Engineer: The target is a Thoeris anti-defense 2-like domain-containing protein, with this sequence: MPMAKKKQGMSFEMMMQNMEINPRQLYRRSSWKKTRTTYDYVFMMCEEELNEIIPFDKKYKMKPLLCRDQNGVITLGWLPTQEDIFANDWVEQGWDFNSKRKR

The starting binder is a nanobody: QVQLQESGGGLVQPGGSLTLSCAASGYTDGIVLNGWFRQAPGKENEGVAAINWKSGRTTYADSVKGRFTISRDNAKDTVYLRMNSLKPEDTAIYYCASYKLYEEEFVITIYWGQGTQVTVSS

The two are predicted to dock like this:
């Protein structure tokens, strides 16, 4: 039986699994405000990227971190709320560089 | 607060060279990465080059490798992009960016310049 083709949100768990496969993919809650000049995304920052930005003592290395970019302010190690964890409105989002430039 | 001012853009013939400058002012302690981005009309914004503040390690888009060089003068708080062998496809507004780490908040804030136009045409 063919399933109806409709883009719907995914669970937090599915988003996290997808990020391990494709860490360059950006995600957002569909309920988060979005305008022509604003953006709000989460993504996974891998160890290599972290070491280029936040070099640590050579004895210790940063593990991959869940991050959230809110209009050019990137929270490293973003902590989702319980509402975020149980949400089912997580959607994939393409990068929109134009919104970064139009503030 | 970090303010960035680009300069050095202009009109140049194919095969020519330009050097872009990005002067940073304000509270520049904590900058960990500097980069150049570009956007041509009707096209997506593209990362061009980046330089790590402490290590000096550089990265480049494939489209500019071997032609463009990013560098930084720490004494002047200025980042440069030397562009050689320019092509019409390099025509764009070029933006510099500084990534500043706020260690207590564990946050990176991206500061952008206003952009400088580079036009490559015969």
């Amino acid at each position: 039986m063919p399933m109806a083709k409709k883009k719907q949100g995914m669970s937090f768990e599915m988003m996290m699994q997808n990020m391990e496969i494709n860490p360059r993919q950006l995600y957002r809650r569909s309920s988060w405000k979005k305008t022509r000049t604003t953006y709000d995304y989460v993504f996974m920052m891998c160890e290599e990227e972290l070491n280029e930005i936040i070099p640590f003592d050579k004895k210790y290395k940063m593990k991959p971190l869940l991050c959230r970019d809110q209009n050019g302010v990137i929270t490293l190690g973003w902590l989702p709320t319980q509402e975020d964890i149980f949400a089912n409105d997580w959607v994939e989002q393409g990068w929109d560089f134009n919104s970064k430039r139009k503030r | 607060q970090v303010q960035l001012q680009e300069s050095g853009g202009g009109l140049v013939q194919p095969g020519g060279s330009l050097t872009l400058s990005c002067a940073a002012s304000g509270y520049t302690d904590g900058i960990v990465l500097n980069g150049w981005f570009r956007q041509a009309p009707g096209k997506e914004n593209e990362g061009v080059a980046a330089i790590n503040w402490k290590s000096g390690r550089t990265t480049y888009a494939d489209s500019v490798k071997g032609r463009f060089t990013i560098s930084r003068d720490n004494a002047k708080d200025t980042v440069y992009l030397r562009m050689n062998s320019l092509k019409p496809e390099d025509t764009a507004i070029y933006y510099c960016a500084s990534y500043k780490l706020y260690e207590e908040e564990f946050v990176i804030t991206i500061y952008w310049g206003q952009g400088t136009q580079v036009t490559v045409s015969s």

With both chains numbered sequentially, where is the site?

Analyst: The binder's CDR3 runs along a target strand, pairing backbones with G72, I74 and L76, while its CDR1 and CDR2 meet a helix bearing E52 and I53. All structures and binding effects here are computed, not measured, and may be mistaken.

Engineer: Is the F106D+I110Q variant going to bind the target worse?

Analyst: Yes, it is predicted to. In CDR3, F106 packs against target I54, L65 and L76. Aspartate trades that for a salt bridge to K59 and a hydrogen bond to Y60, while Q110 loses target I74. The backbone bonds survive, but the polar gains apparently cannot repay the lost hydrophobic packing.

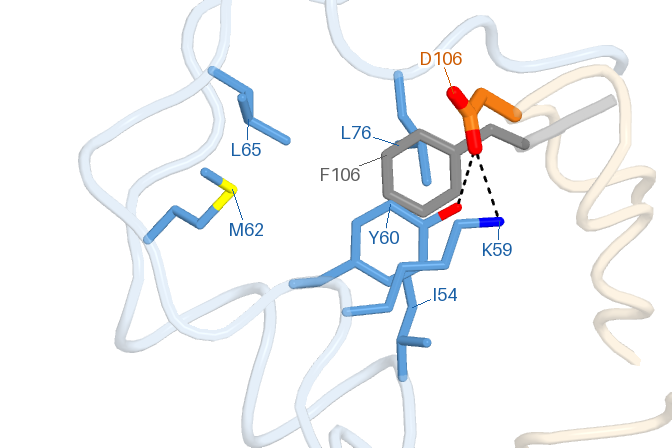
F106D near target I54, K59, Y60 and L76, with the old side chain gray, the new one orange and target residues blue. Dashes in these pictures mark polar contacts in a single prediction; the discussion ignores those that don't recur across predictions.

Engineer: Say we engineer F106L+I108Y into the binder. Gain, loss, or no real change?

Analyst: A large predicted loss. I108 normally nestles against target I53, I74 and L76. Tyrosine may be too bulky there, but no reliable pose emerges to show which edit is responsible.

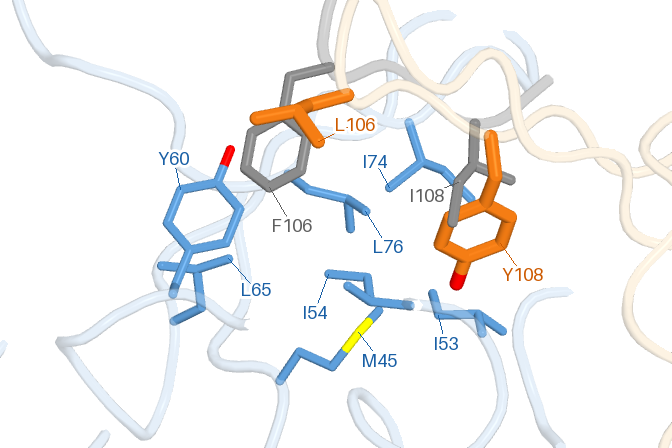
F106L+I108Y among target I53, I54, I74 and L76.

Engineer: Would L101F+V107T be a stronger or weaker candidate?

Analyst: Neither; it is predicted to be equivalent. Both edits lie in CDR3. F101 keeps target I54 and adds L76, while position 107 moves from target T75 to I74 as the pose shifts. The starting binder remains the parent sequence.

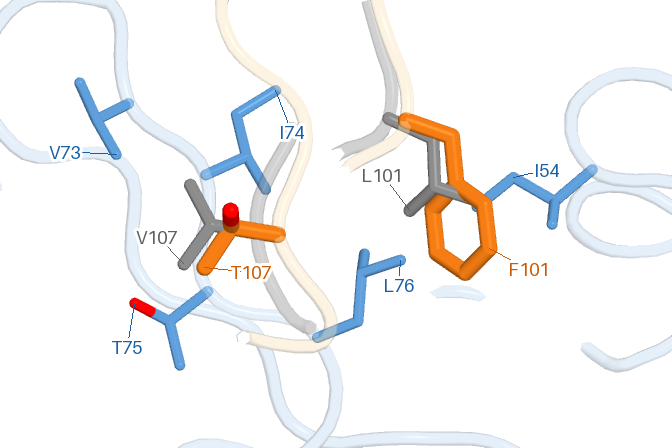
L101F+V107T beside target I54, I74, T75 and L76.

Engineer: Does L33Y+K54R hold the target more tightly?

Analyst: Yes, in the prediction. In CDR1, L33 has no steady contact, whereas tyrosine hydrogen-bonds to target E49 and packs on E49 and I53. In CDR2, R54 rests on target P55, which lysine only grazes. The added reach plausibly outweighs losing binder N52's backbone bond to target E52 and binder I108's contact with I53. Both edits enter the parent sequence.

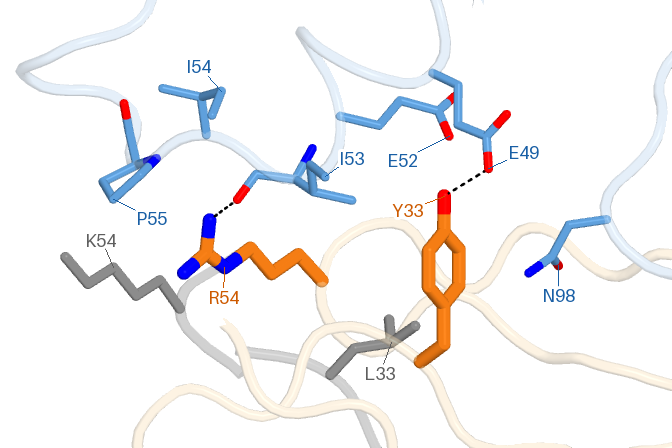
L33Y+K54R with target E49, I53 and P55.

Engineer: I'm deciding whether to order Y33R. Does it bind better or worse than the parent sequence?

Analyst: Neither; the expected binding is about the same. Arginine replaces tyrosine's hydrogen bond and packing with a salt bridge to target E49. Elsewhere, binder R54 gains a bond to target N51, and binder Y99 leaves I74. The exchanges seem to balance, so Y33 stays.

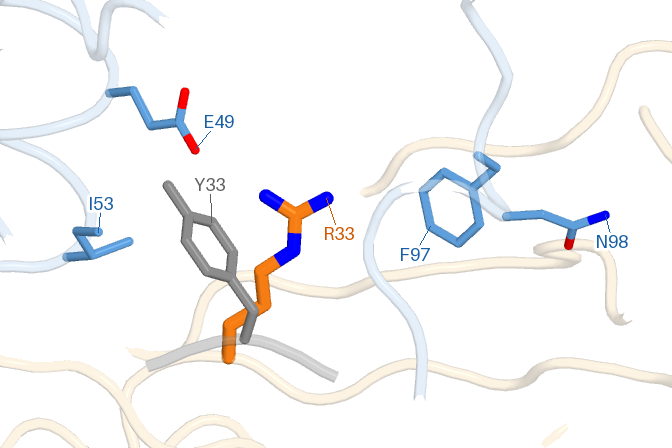
Y33R near target E49 and I53.

Engineer: Will F106W+I110L bind worse?

Analyst: Yes, worse in the model. Tryptophan keeps target L76 and swaps M62 for L65, while L110 loses I74. Despite new bonds to target E52 elsewhere, staying hydrophobic is evidently not enough; shape may matter at either position.

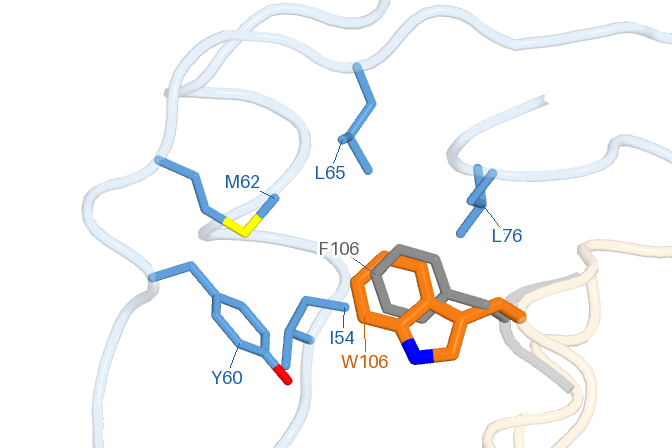
F106W among target M62, L65 and L76.

Engineer: Say we introduce F106R+V107A. Gain or loss?

Analyst: A large computed loss. R106 keeps its backbone bond to target L76, but its side chain leaves M62 and L76 for Y60. Position 107 only brushes the strand before and after. A charge probably suits this hydrophobic patch poorly, though alanine could contribute.

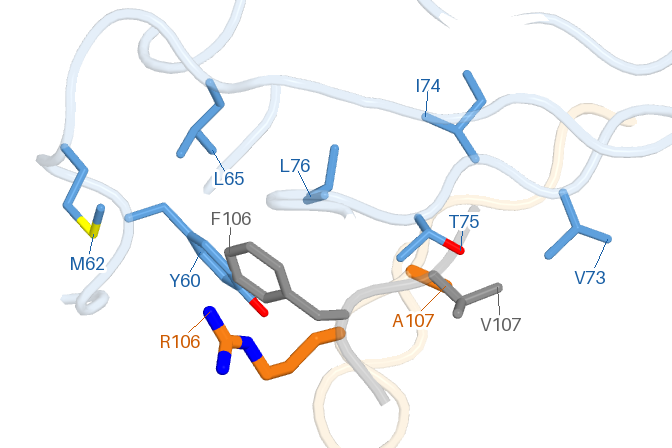
F106R+V107A with target Y60, M62, V73 and L76.

Engineer: Would N52W be a stronger or weaker candidate?

Analyst: Stronger, the prediction suggests. This CDR2 asparagine makes a hydrogen bond to target E52, whereas tryptophan lays its broad ring across E49, E52 and I53. Even glutamates offer carbon stems to pack against. As the pose shifts, binder R54 bonds to the target's N51 backbone, S55 bonds to E52, and L101 meets I53, which Y33 leaves. N52W joins the parent sequence.

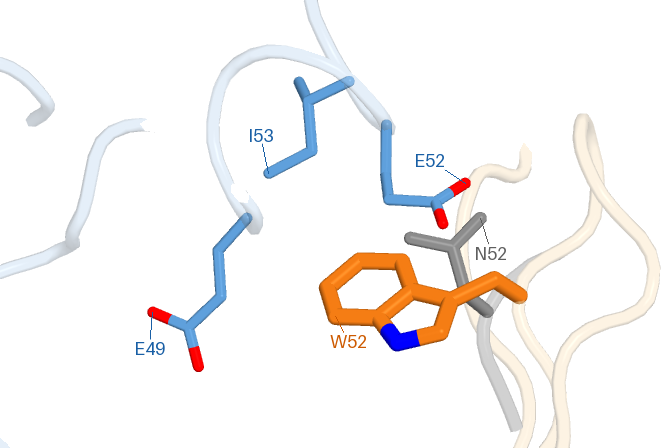
N52W against target E49, E52 and I53.

Engineer: Does V107P+I108L grip more tightly?

Analyst: No, its modelled grip loosens sharply, with no dependable pose. The original pair packs on target I53, V73, I74 and L76. Proline may distort the strand pairing, or leucine may fit poorly.

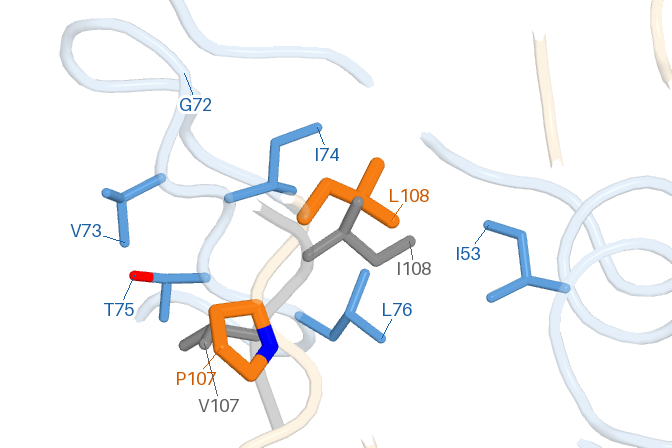
V107P+I108L along target I53, V73, I74 and L76.

Engineer: I'm considering ordering V107I. Better or worse?

Analyst: About the same, by prediction. Both side chains lie on target V73 and I74, and both are beta-branched, which suits a strand. The extra carbon finds no new partner, and valine stays.

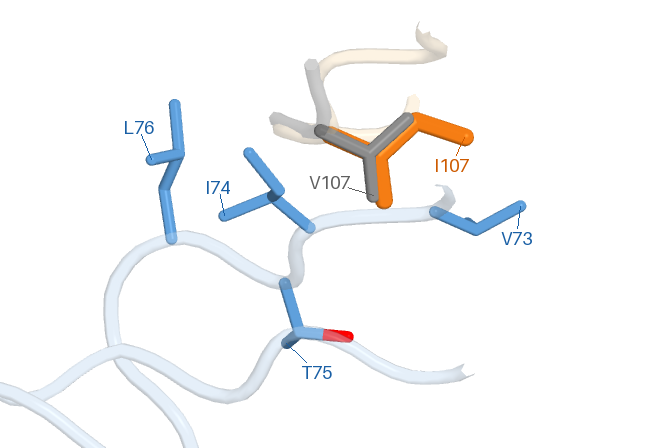
V107I beside target V73 and I74.

Engineer: Is R54I+R57Y going to bind worse?

Analyst: Yes, that is the prediction. Binder R54 hydrogen-bonds to the backbone of target N51 and I54, which an isoleucine side chain cannot do. Y57 finds no steady partner, where arginine skims target E48 and E52. Removing two positive charges near this acidic helix may also hurt.

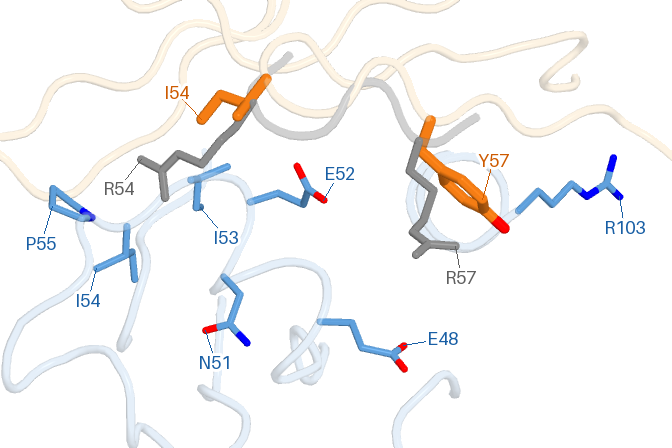
R54I+R57Y near target E48, N51, E52 and I54.

Engineer: Say we put in Y99R+F106I. Gain, loss, or no change?

Analyst: A large loss is predicted. In CDR3, position 99 exchanges packing on target I74 for a salt bridge to E49. I106 keeps target L76 but no longer reaches I54 or L65. Both edits shed hydrophobic contact, the likely cost.

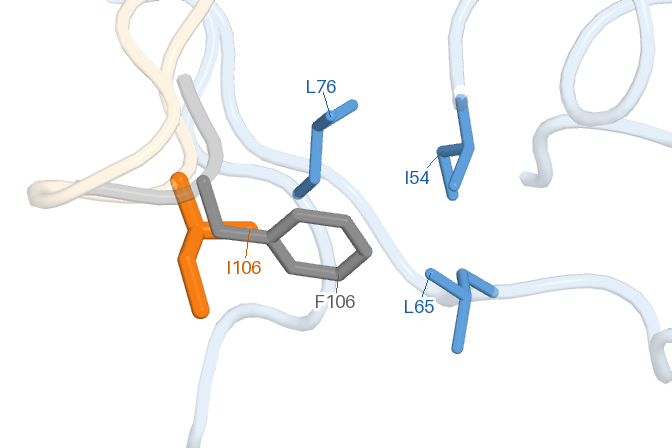
F106I with target I54, L65 and L76.

Engineer: Would R54I+S55R be stronger or weaker?

Analyst: Weaker, as modelled. Binder position 54 again loses its bonds to the target backbone. R55 takes over the one to N51 but gives up serine's bond to E52, and binder W52 and V107 each lose some packing. Moving the arginine along the loop seems a poor substitute.

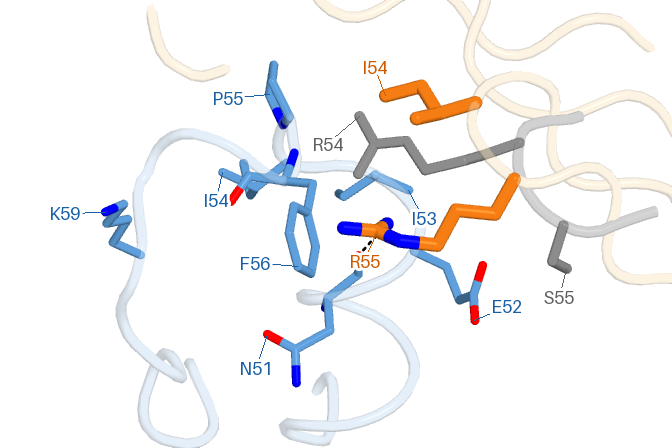
R54I+S55R near target N51, E52 and I54.

Engineer: Does R54L+I108W hold on more tightly?

Analyst: No, predicted binding falls steeply and no pose can be trusted. Leucine cannot make arginine's hydrogen bonds, and tryptophan may crowd the space between target I53, I74 and L76. Either could be responsible.

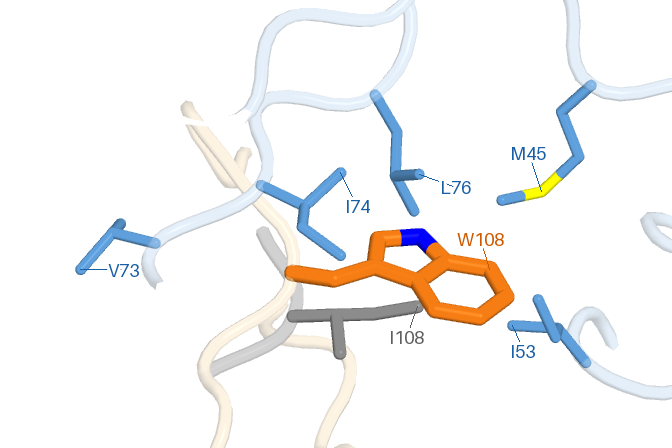
I108W laid onto the parent sequence's pose, among target I53, I74 and L76.

Engineer: If I order W52L+S55R, should I expect better or worse binding?

Analyst: Worse; computed binding drops. Of tryptophan's three target partners, leucine keeps only E52. R55 loses serine's bond to E52 and sits near target K59, a like charge. Binder R54 also lets go of N51, and L101 of I53. Reduced coverage and repulsion are both plausible causes.

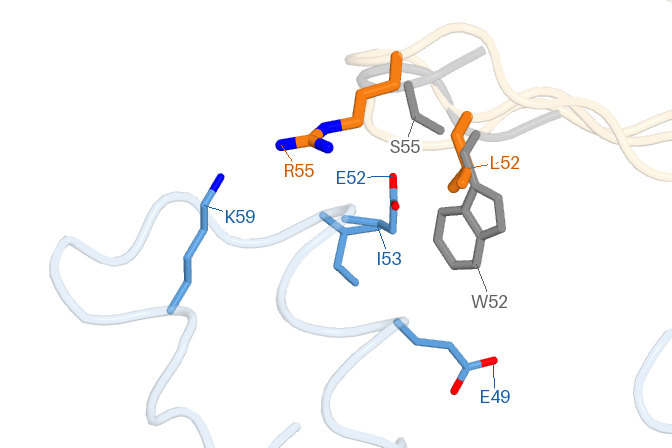
W52L+S55R with target E49, E52, I53 and K59.

Engineer: Will V32P bind the target worse?

Analyst: Yes, far worse in the prediction. This CDR1 valine packs on target I53. Proline restricts the backbone and removes an amide hydrogen, so it may reshape the loop, but there is no credible pose to confirm that.

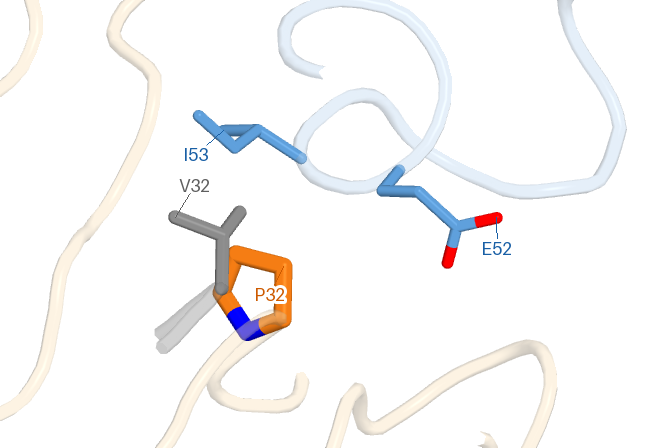
V32P beside target E52 and I53.

Engineer: Say we engineer in V32A+R54S. Gain or loss?

Analyst: A large modelled loss. Alanine still touches target I53, though with less side chain to offer. Serine is polar but apparently too short to reach the target backbone at N51 and I54, and it makes no steady contact. The two effects cannot be separated.

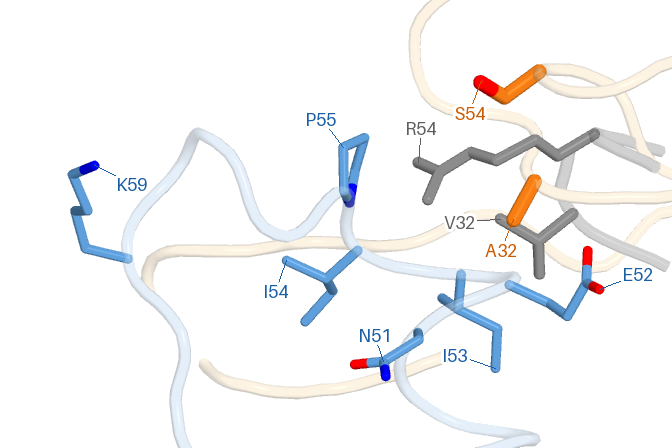
V32A+R54S near target N51, I53 and I54.

Engineer: Would L101F+T109R be a stronger or weaker candidate?

Analyst: Stronger, according to the prediction. F101 keeps target I53 and extends to L76, and binder R54 gains packing on E52. In CDR3, R109 only grazes target G72 and V73, as threonine does. The ring's extra reach is an appealing explanation, but L101F brings no gain alongside V107T in the starting binder, so the credit stays with the pair. Both enter the parent sequence.

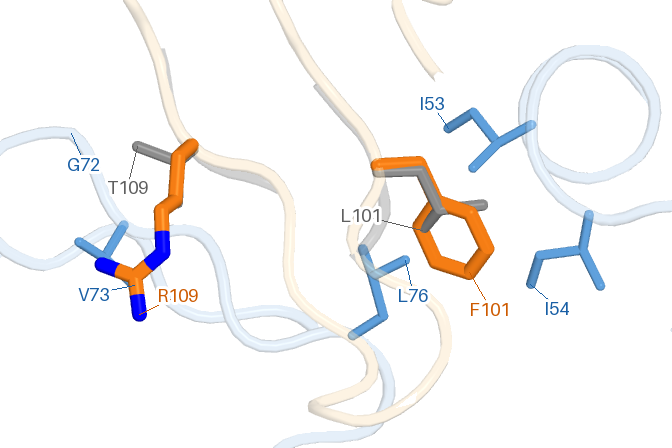
L101F+T109R with target I53, G72, V73 and L76.

Engineer: Does V107I+I108V hold the target more tightly?

Analyst: No, its predicted grip stays similar. I107 keeps target V73 and I74, and V108 keeps I53, I74, L76 and the backbone bond, although binder R54 loses its packing on E52. Valine shares isoleucine's beta branch, which may explain the tolerance. The parent sequence stands.

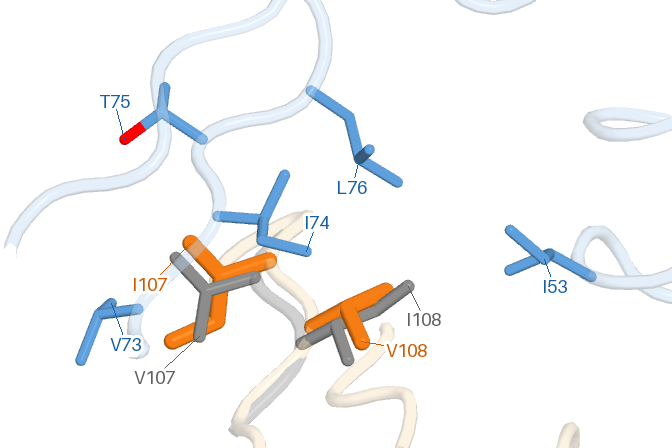
V107I+I108V along target I53, V73, I74 and L76.

Engineer: Which design is best overall?

Analyst: The one carrying L33Y+N52W+K54R+L101F+T109R, predicted to bind far better than the start, with a confidently modelled interface: QVQLQESGGGLVQPGGSLTLSCAASGYTDGIVYNGWFRQAPGKENEGVAAIWWRSGRTTYADSVKGRFTISRDNAKDTVYLRMNSLKPEDTAIYYCASYKFYEEEFVIRIYWGQGTQVTVSS

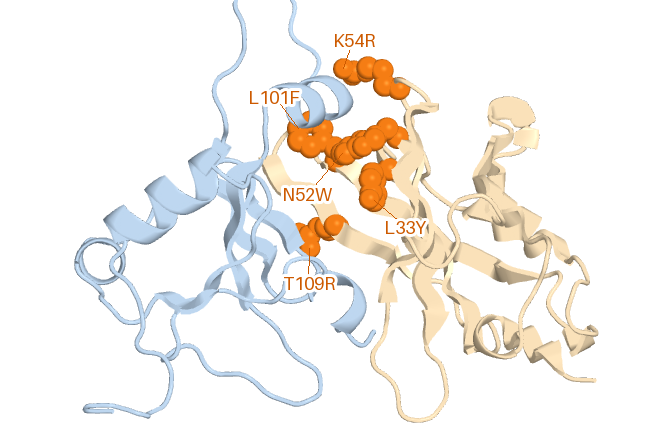
The whole final complex, with the target pale blue, the binder pale orange and side chains that differ from the start as orange spheres.

Engineer: What does this target want from a binder?

Analyst: The predictions favor a CDR3 strand whose positions 106, 108 and 110 pair with the backbone of target L76, I74 and G72. Hydrophobic side chains cover the neighboring patch of target I53, I54, I74 and L76: phenylalanine at binder 106, isoleucine or valine at 107 and 108, and isoleucine at 110, supported by V32, Y99 and F101.

At the target's acidic helix, they favor tryptophan at binder 52 for broad packing, arginine at 54 to reach the target backbone, and serine at 55 to bond with E52. Binder R57 adds a salt bridge to E48, and framework F37, E44 and N45 meet target N98, K100 and R101.

They disfavor proline at binder 32 or 107, large aromatics at 108, arginine at 55, replacing F106 or R54, and trading hydrophobic packing in CDR3 for salt bridges. Apart from V32P, those warnings rest on paired edits, so they apply less surely to any one residue.